The target is a helix-turn-helix domain-containing protein from Bifidobacterium.

Target sequence: MTVRNRNNARNSIDRPVMVKIGGIIKQLRKSLTDVNPPTREGFINAGSDLGLPADWITEKSLANIENGLNMPSLRTLYNLSIALQTDTTDLFVKISRAFLNDDKRKPTNGQTKQ

Starting binder: SDDDDDDDDDDDDTADITDDELRRYYNNNNNDGAGGDPAAVRRHLRKVLELYDAGDPAGASALIAAALAS

Every structure and every effect on binding described here is a computer prediction, not a measurement.

The first mutant combines L22W, in the binder's first helix, with N30R, in the following loop. Leu22 rests against the target's Asn11, while Asn30 has no stable partner. Predicted affinity rises, and this becomes the template, the best design so far, on which further replacements are made. Trp22 spreads across target Asn11, Asp14, Arg15 and Met18 and hydrogen-bonds to the Gly68 backbone, whereas Arg30 only grazes Asn70. The broad indole ring is the likelier contributor, though the two replacements are not separated.

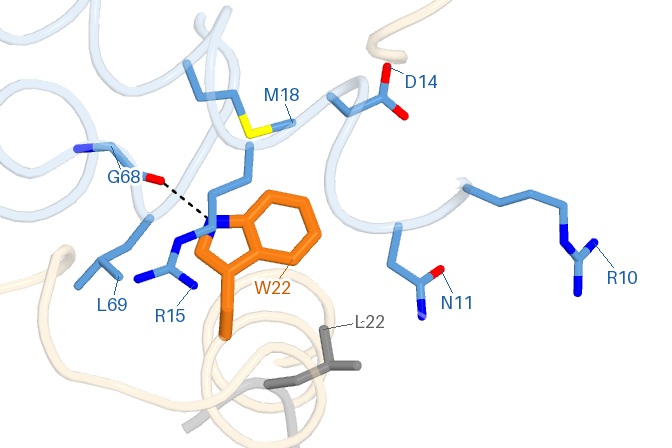
L22W beside target Asn11, Asp14, Arg15, Met18 and Gly68, with the old side chain in gray, the new one in orange and target residues in blue. The close-ups each come from a single predicted structure, whose polar contacts are dashed; the text goes by what most predictions agree on, which may be fewer bonds.

Next come A34D, in the loop before helix 2, and H44F, within that helix. Ala34 touches target Ile57 and hydrogen-bonds through main-chain atoms with Ser73 and Thr76; His44 lies against Leu74. Predicted affinity is about unchanged, so the template stays. Asp34 keeps those bonds and adds one to target Ser61, and Phe44 reaches Phe92 as well as Leu74. The extra contacts bring no evident benefit.

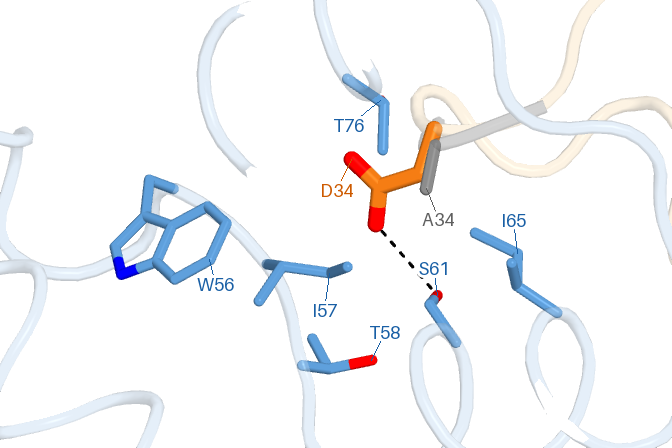
A34D with target Ile57, Thr58, Ser61 and Thr76.

N29S and P38S put serine into helices 1 and 2. Asn29 hydrogen-bonds with target Asn64 and Asn70, and Pro38 sits against Asp14, Met18 and Met71. This mutant comes out behind in the prediction. Ser29 trades those bonds for one to the target's Leu69 backbone, and Ser38 retains only Met71. Either the shorter reach at 29 or the lost nonpolar ring at 38 could be responsible.

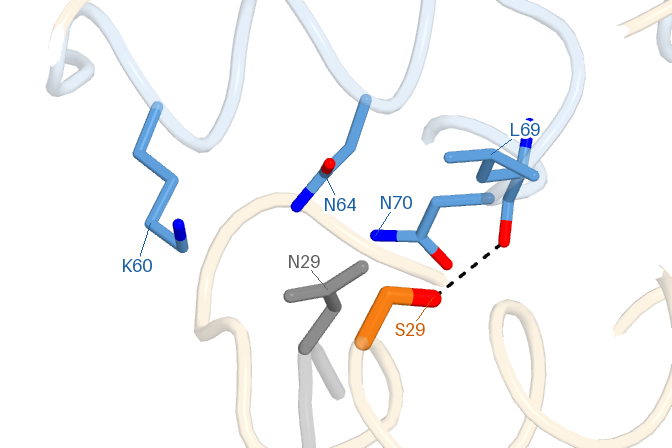
N29S among target Lys60, Asn64, Leu69 and Asn70.

D9E lengthens a residue of the binder's acidic N-terminal loop, and L45F enlarges one in helix 2. Asp9 forms salt bridges with target Arg29, Lys30 and Arg40, while Leu45 meets Phe92, Ser96 and Phe99. Predicted affinity falls sharply. Glu9 loses the bridges and touches only the target's Thr39. Phe45 extends to Leu74, Leu77 and Ile95, but a rigid ring may crowd that hydrophobic pocket. The loss could come from either site or both.

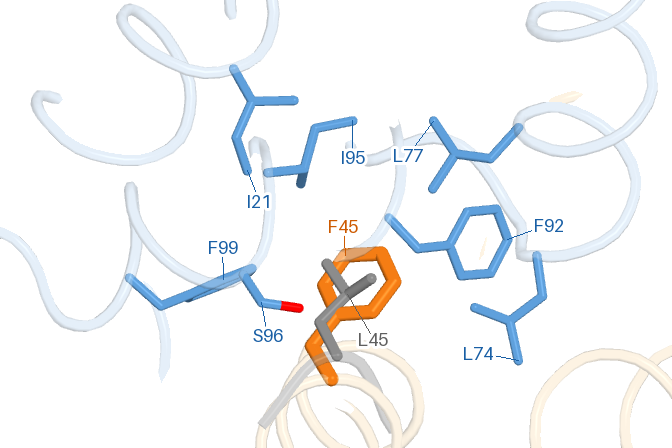
L45F surrounded by target Leu74, Leu77, Phe92, Ile95, Ser96 and Phe99.

Y26K alone replaces a helix 1 tyrosine that leans on the target's Met18. The mutant comes out behind in the prediction. Lys26 finds no lasting partner, the binder shifts, and its N-terminal loop loses contacts with target Arg15, Arg40 and Leu69. An aromatic ring probably suits the nonpolar methionine better than a flexible, charged chain does.

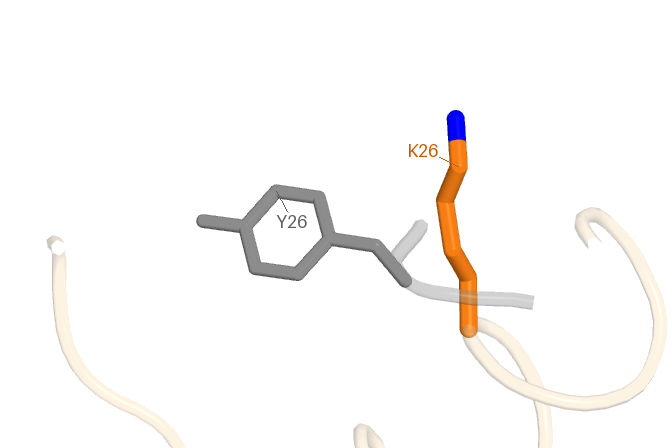
Y26K, with the old binder laid onto the new pose and no target residue near enough to draw.

D10Y and I17L both lie in the N-terminal loop, where Asp10 has no consistent contact and Ile17 makes a backbone hydrogen bond to target Arg15. Predicted affinity rises, and both replacements enter the template. Leu17 keeps the same bond, and Tyr10 only brushes the target's Arg40 and Ala63. The neighboring binder residue Asp11, however, gains a salt bridge to Arg40 as Asp8 loses one, and also bonds to Asn67. The benefit may therefore come indirectly, from a better-seated loop.

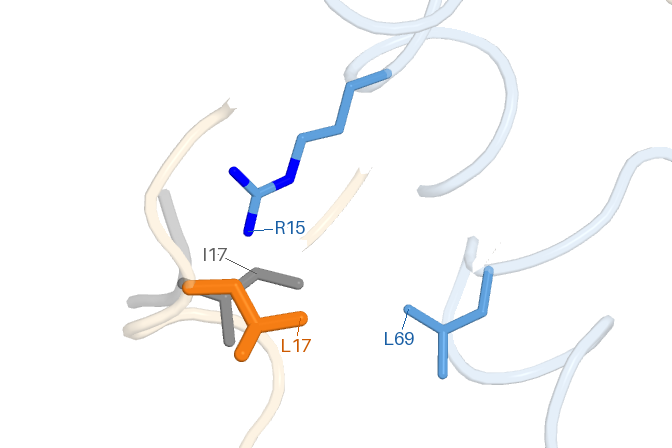
I17L next to target Arg15 and Leu69.

The following mutant carries D19E in helix 1 and I64T in helix 3. Asp19 pairs with the charge of target Arg15, and Ile64 covers Thr88, Thr89 and Phe92. The prediction puts it about level with the template, which is retained. Glu19 gives up the salt bridge and Thr64 holds only Phe92. Contacts gained elsewhere, such as binder Arg42 with target Val17, may offset these losses.

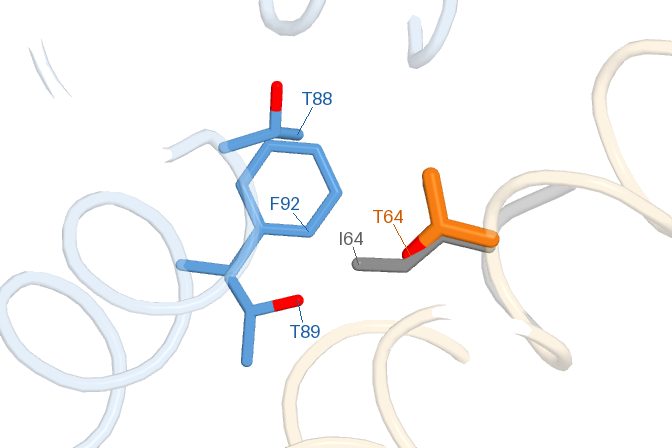
I64T facing target Thr88, Thr89 and Phe92.

W22H and Y26V shrink two aromatic residues of helix 1. Trp22 lies over target Arg15 and Met18 and bonds to the Gly68 backbone; Tyr26, in this template, only skims Leu69, Asn70 and Met71. Predicted affinity falls. The binder moves, leaving His22 against the target's Leu69 and Val26 scarcely reaching it. The smaller pair seems unable to span the Arg15 and Met18 surface.

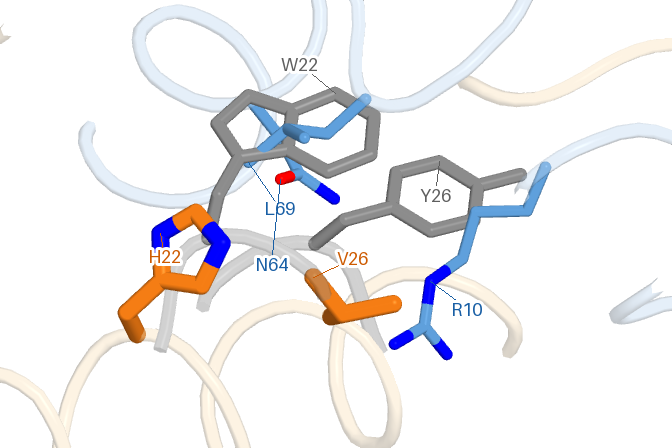
W22H and Y26V near target Arg10, Asn64 and Leu69, with the old binder overlaid on the new pose.

L17I and W22L restore two starting residues. Leu17 has its backbone bond to target Arg15, and Trp22 its contacts with Arg15, Met18 and Gly68. In the prediction, the mutant comes out behind. Ile17 now bonds to the target's Arg10, and Leu22 touches only Leu69. Leucine lacks both the flat face and the hydrogen-bond donor of tryptophan, a plausible cause, although position 17 may contribute.

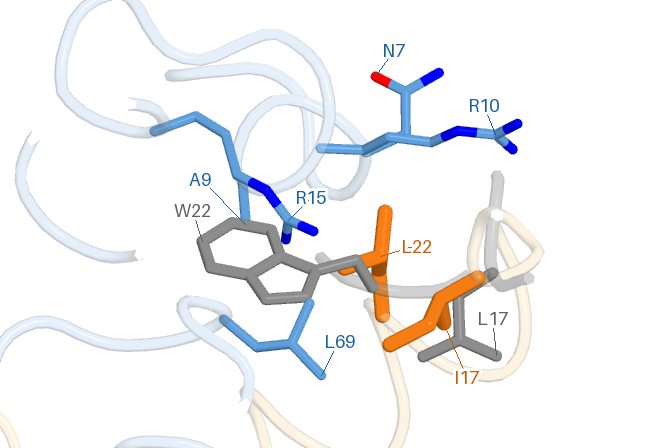
W22L and L17I with target Arg10, Arg15 and Leu69, the old binder superimposed on the new pose.

L45W changes only the helix 2 leucine that nestles among target Phe92, Ile95, Ser96 and Phe99. Predicted affinity falls steeply. Trp45 touches all of these plus Leu77, but loses the backbone hydrogen bond to Ser96. Together with the Phe45 mutant, this suggests a pocket that fits leucine and has little room for an aromatic ring.

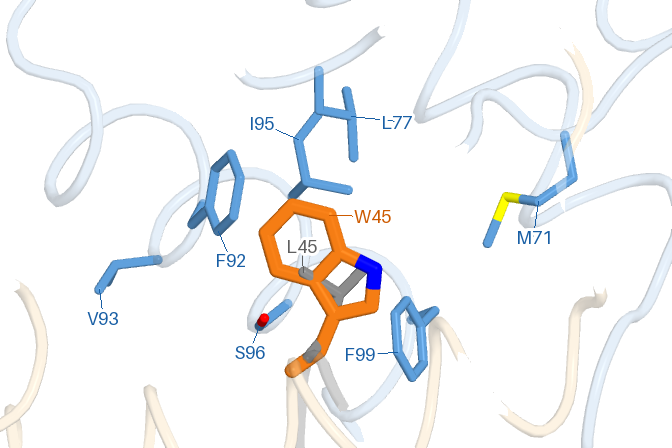
L45W amid target Leu77, Phe92, Ile95, Ser96 and Phe99.

Y25M in helix 1 is paired with D32Y in the following loop. Tyr25 rests on target Leu69, and Asp32 hydrogen-bonds to Ser61. The pair comes out behind in the prediction. Met25 still meets Leu69, while Tyr32 lies along the target's Lys60 without the Ser61 bond. Losing that polar anchor may be the cost, though methionine could also be a poorer cover for Leu69.

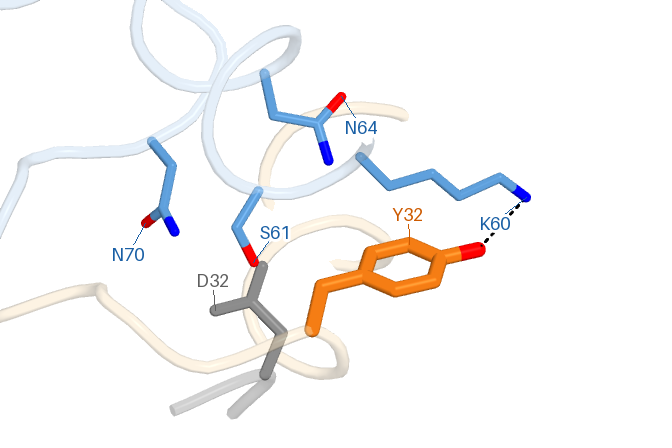
D32Y near target Lys60, Ser61, Asn64 and Asn70.

V41F replaces a helix 2 valine in contact with target Met71 and Leu74. Predicted affinity falls a long way. Phe41 reaches on to the target's Pro72, Ser73, Leu77, Ile95 and Phe99, but the binder is displaced and its Asp11 loses Lys26, Arg40 and Asn67. The ring probably acts as a wedge, gaining local contact at the expense of the overall fit.

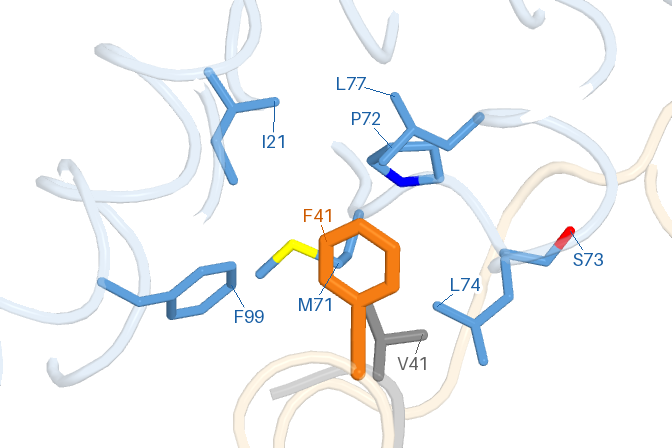
V41F with target Met71, Pro72, Ser73, Leu74, Leu77 and Phe99.

Also in helix 2, R46L replaces an arginine that makes only glancing contact with target Ser96. This mutant comes out ahead in the prediction and becomes the template. Leu46 settles against the target's Leu100, and binder Asp8 picks up Thr39. A leucine pair likely extends the hydrophobic interface, and removing a positive charge near the target's Arg97 may also help.

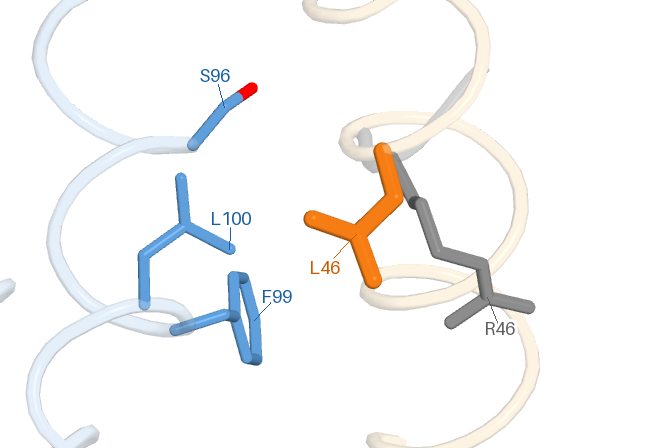
R46L alongside target Ser96, Phe99 and Leu100.

D7Y, in the N-terminal loop, and D20E, in helix 1, alter residues with no regular target partner. Predicted affinity holds roughly steady, and the template is unchanged. Neither new side chain engages the target, so both positions probably lie outside the interface.

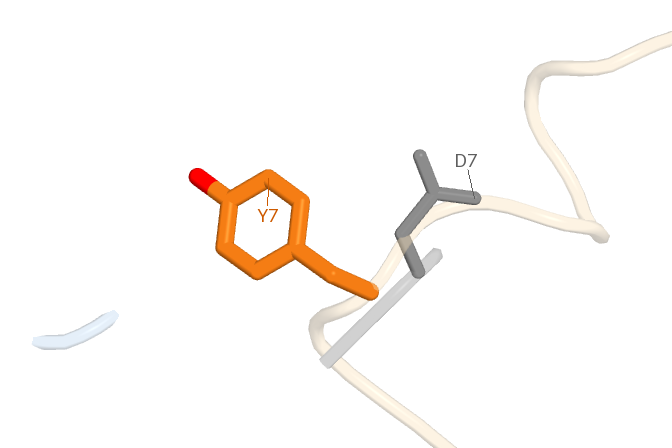
D7Y, with no target residue close enough to show.

D5E and T18S are conservative replacements in the N-terminal loop, where Asp5 grazes target Lys30 and Thr18 grazes Arg15. The mutant about ties with the template in the prediction and is not kept. Glu5 has no persistent contact and Ser18 stays at the fringe of Arg15, so little seems to depend on either.

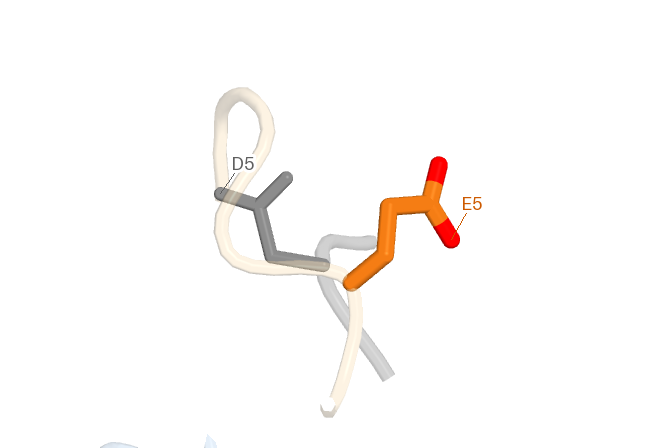
D5E, with no target residue within drawing distance.

D4S, near the N-terminus, comes with another D20E; neither aspartate holds on to the target. Predicted affinity hardly moves, and the template stands. Ser4 lightly touches target Lys26 and Lys30, Glu20 remains free, and binder Tyr10 loses a backbone bond to Arg40. The charge at position 4 appears dispensable.

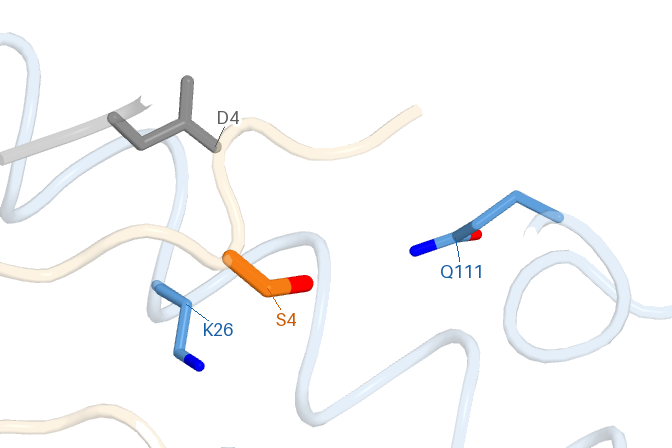
D4S with target Lys26 and Gln111, the old binder laid onto the new pose.

W22L and N29D act together on helix 1. Trp22 contacts target Ile13, Arg15, Met18 and Gly68, and Asn29 hydrogen-bonds with Asn64 and Asn70. The mutant comes out far behind in the prediction. Neither new residue keeps a stable contact, and the binder shifts, with Asp9 and Tyr10 losing their bonds to the target's Arg40. Aspartate lacks asparagine's side-chain hydrogen-bond donor, so helix 1 may be losing a polar anchor along with its aromatic one.

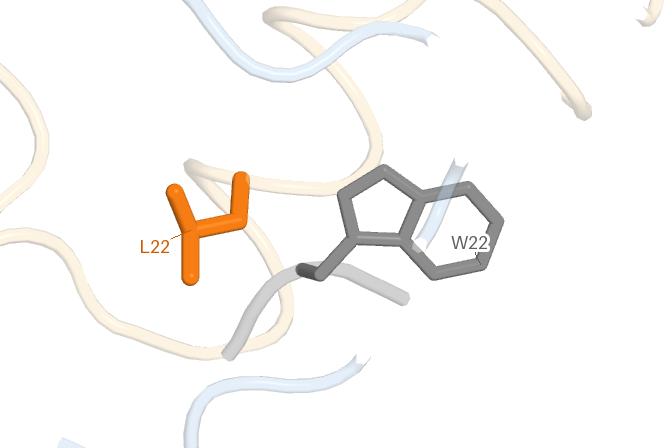
W22L, with the old binder overlaid on the new pose and no target residue near enough to appear.

D9E and A15V both fall in the N-terminal loop. Asp9 bridges to target Arg29, touches Thr39 and bonds to the Arg40 backbone, while Ala15 just reaches Arg15. Predicted affinity falls. Both new residues are out of steady contact, and binder Tyr10 and Asp11 lose their links to Arg40. As in the earlier Glu9 mutant, the longer acid seems to fit this basic patch poorly, though it is never tested alone.

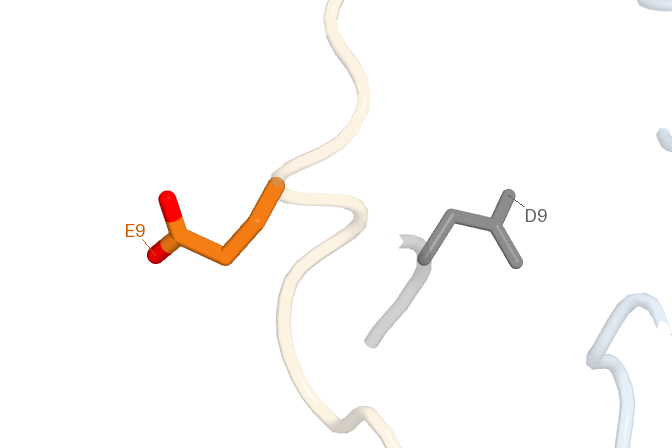
D9E, with the old binder superimposed on the new pose and no target residue in range.

D19E in helix 1 is combined with V41F in helix 2. Asp19 forms its salt bridge to target Arg15, and Val41 sits against Met71. Predicted affinity falls heavily. Glu19 loses its partner, Phe41 again pushes toward the target's Leu77, Ile95 and Phe99, and binder Asp9 and Tyr10 lose their bonds to Arg40. D19E was tolerated in an earlier mutant and V41F was very costly alone, so phenylalanine is the probable cause.

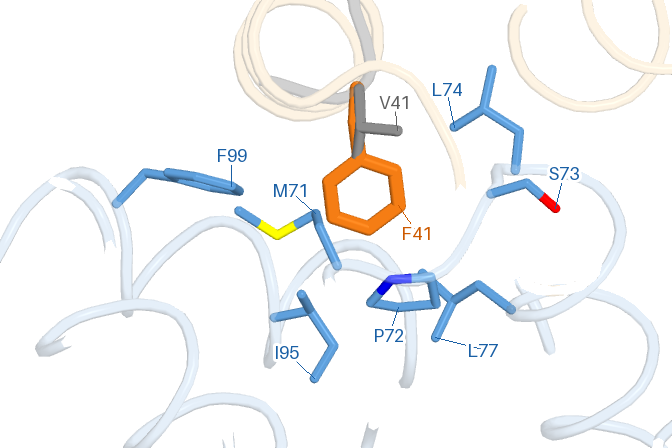
V41F against target Met71, Pro72, Ser73, Leu74, Leu77, Ile95 and Phe99.

The best design overall is the template carrying D10Y, I17L, L22W, N30R and R46L. It comes out far ahead of the starting binder in the prediction, with a confidently modelled interface.

Final binder: SDDDDDDDDYDDDTADLTDDEWRRYYNNNRNDGAGGDPAAVRRHLLKVLELYDAGDPAGASALIAAALAS

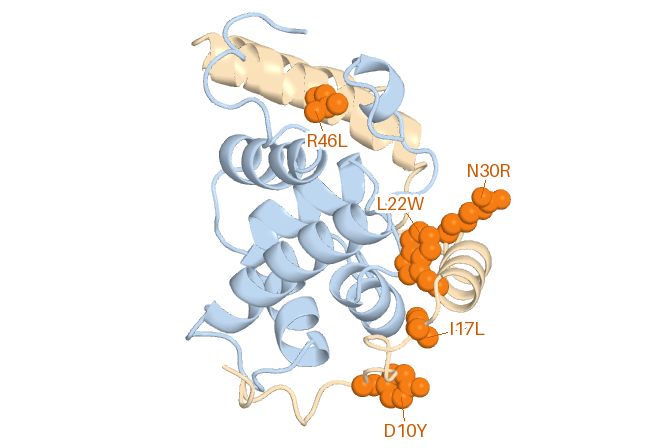
The final complex, with the target in pale blue, the binder in pale orange and side chains that differ from the start as orange spheres.

On the target's hydrophobic face, the predictions favor modest aliphatic side chains from helix 2: Val41 against Met71, Leu45 in the pocket of Leu74, Leu77, Phe92, Ile95 and Phe99, and Leu46 against Leu100. Aromatic rings at 41 or 45 are best avoided, since every such mutant falls far in predicted affinity despite touching more of the target. Binder Leu49, Tyr52, Asp53 and Leu68 complete this face, with Asp53 bridging to target Arg97, but none of them is varied.

Helix 1, by contrast, is predicted to do best with large aromatics: Trp22 over the target's Arg15 and Met18, bonded to Gly68, and Tyr26 against Met18. Polar anchors also appear worth keeping, namely binder Asn29 at Asn64 and Asn70, and Asp32 at Ser61, though each is changed only in a pair.

For the target's basic patch of Lys26, Arg29 and Arg40, the predictions favor keeping the binder's Asp9 and Asp11, with no lengthening to glutamate at 9. Binder positions 4, 5, 7, 18 and 20 tolerate the replacements tried and offer no predicted gain.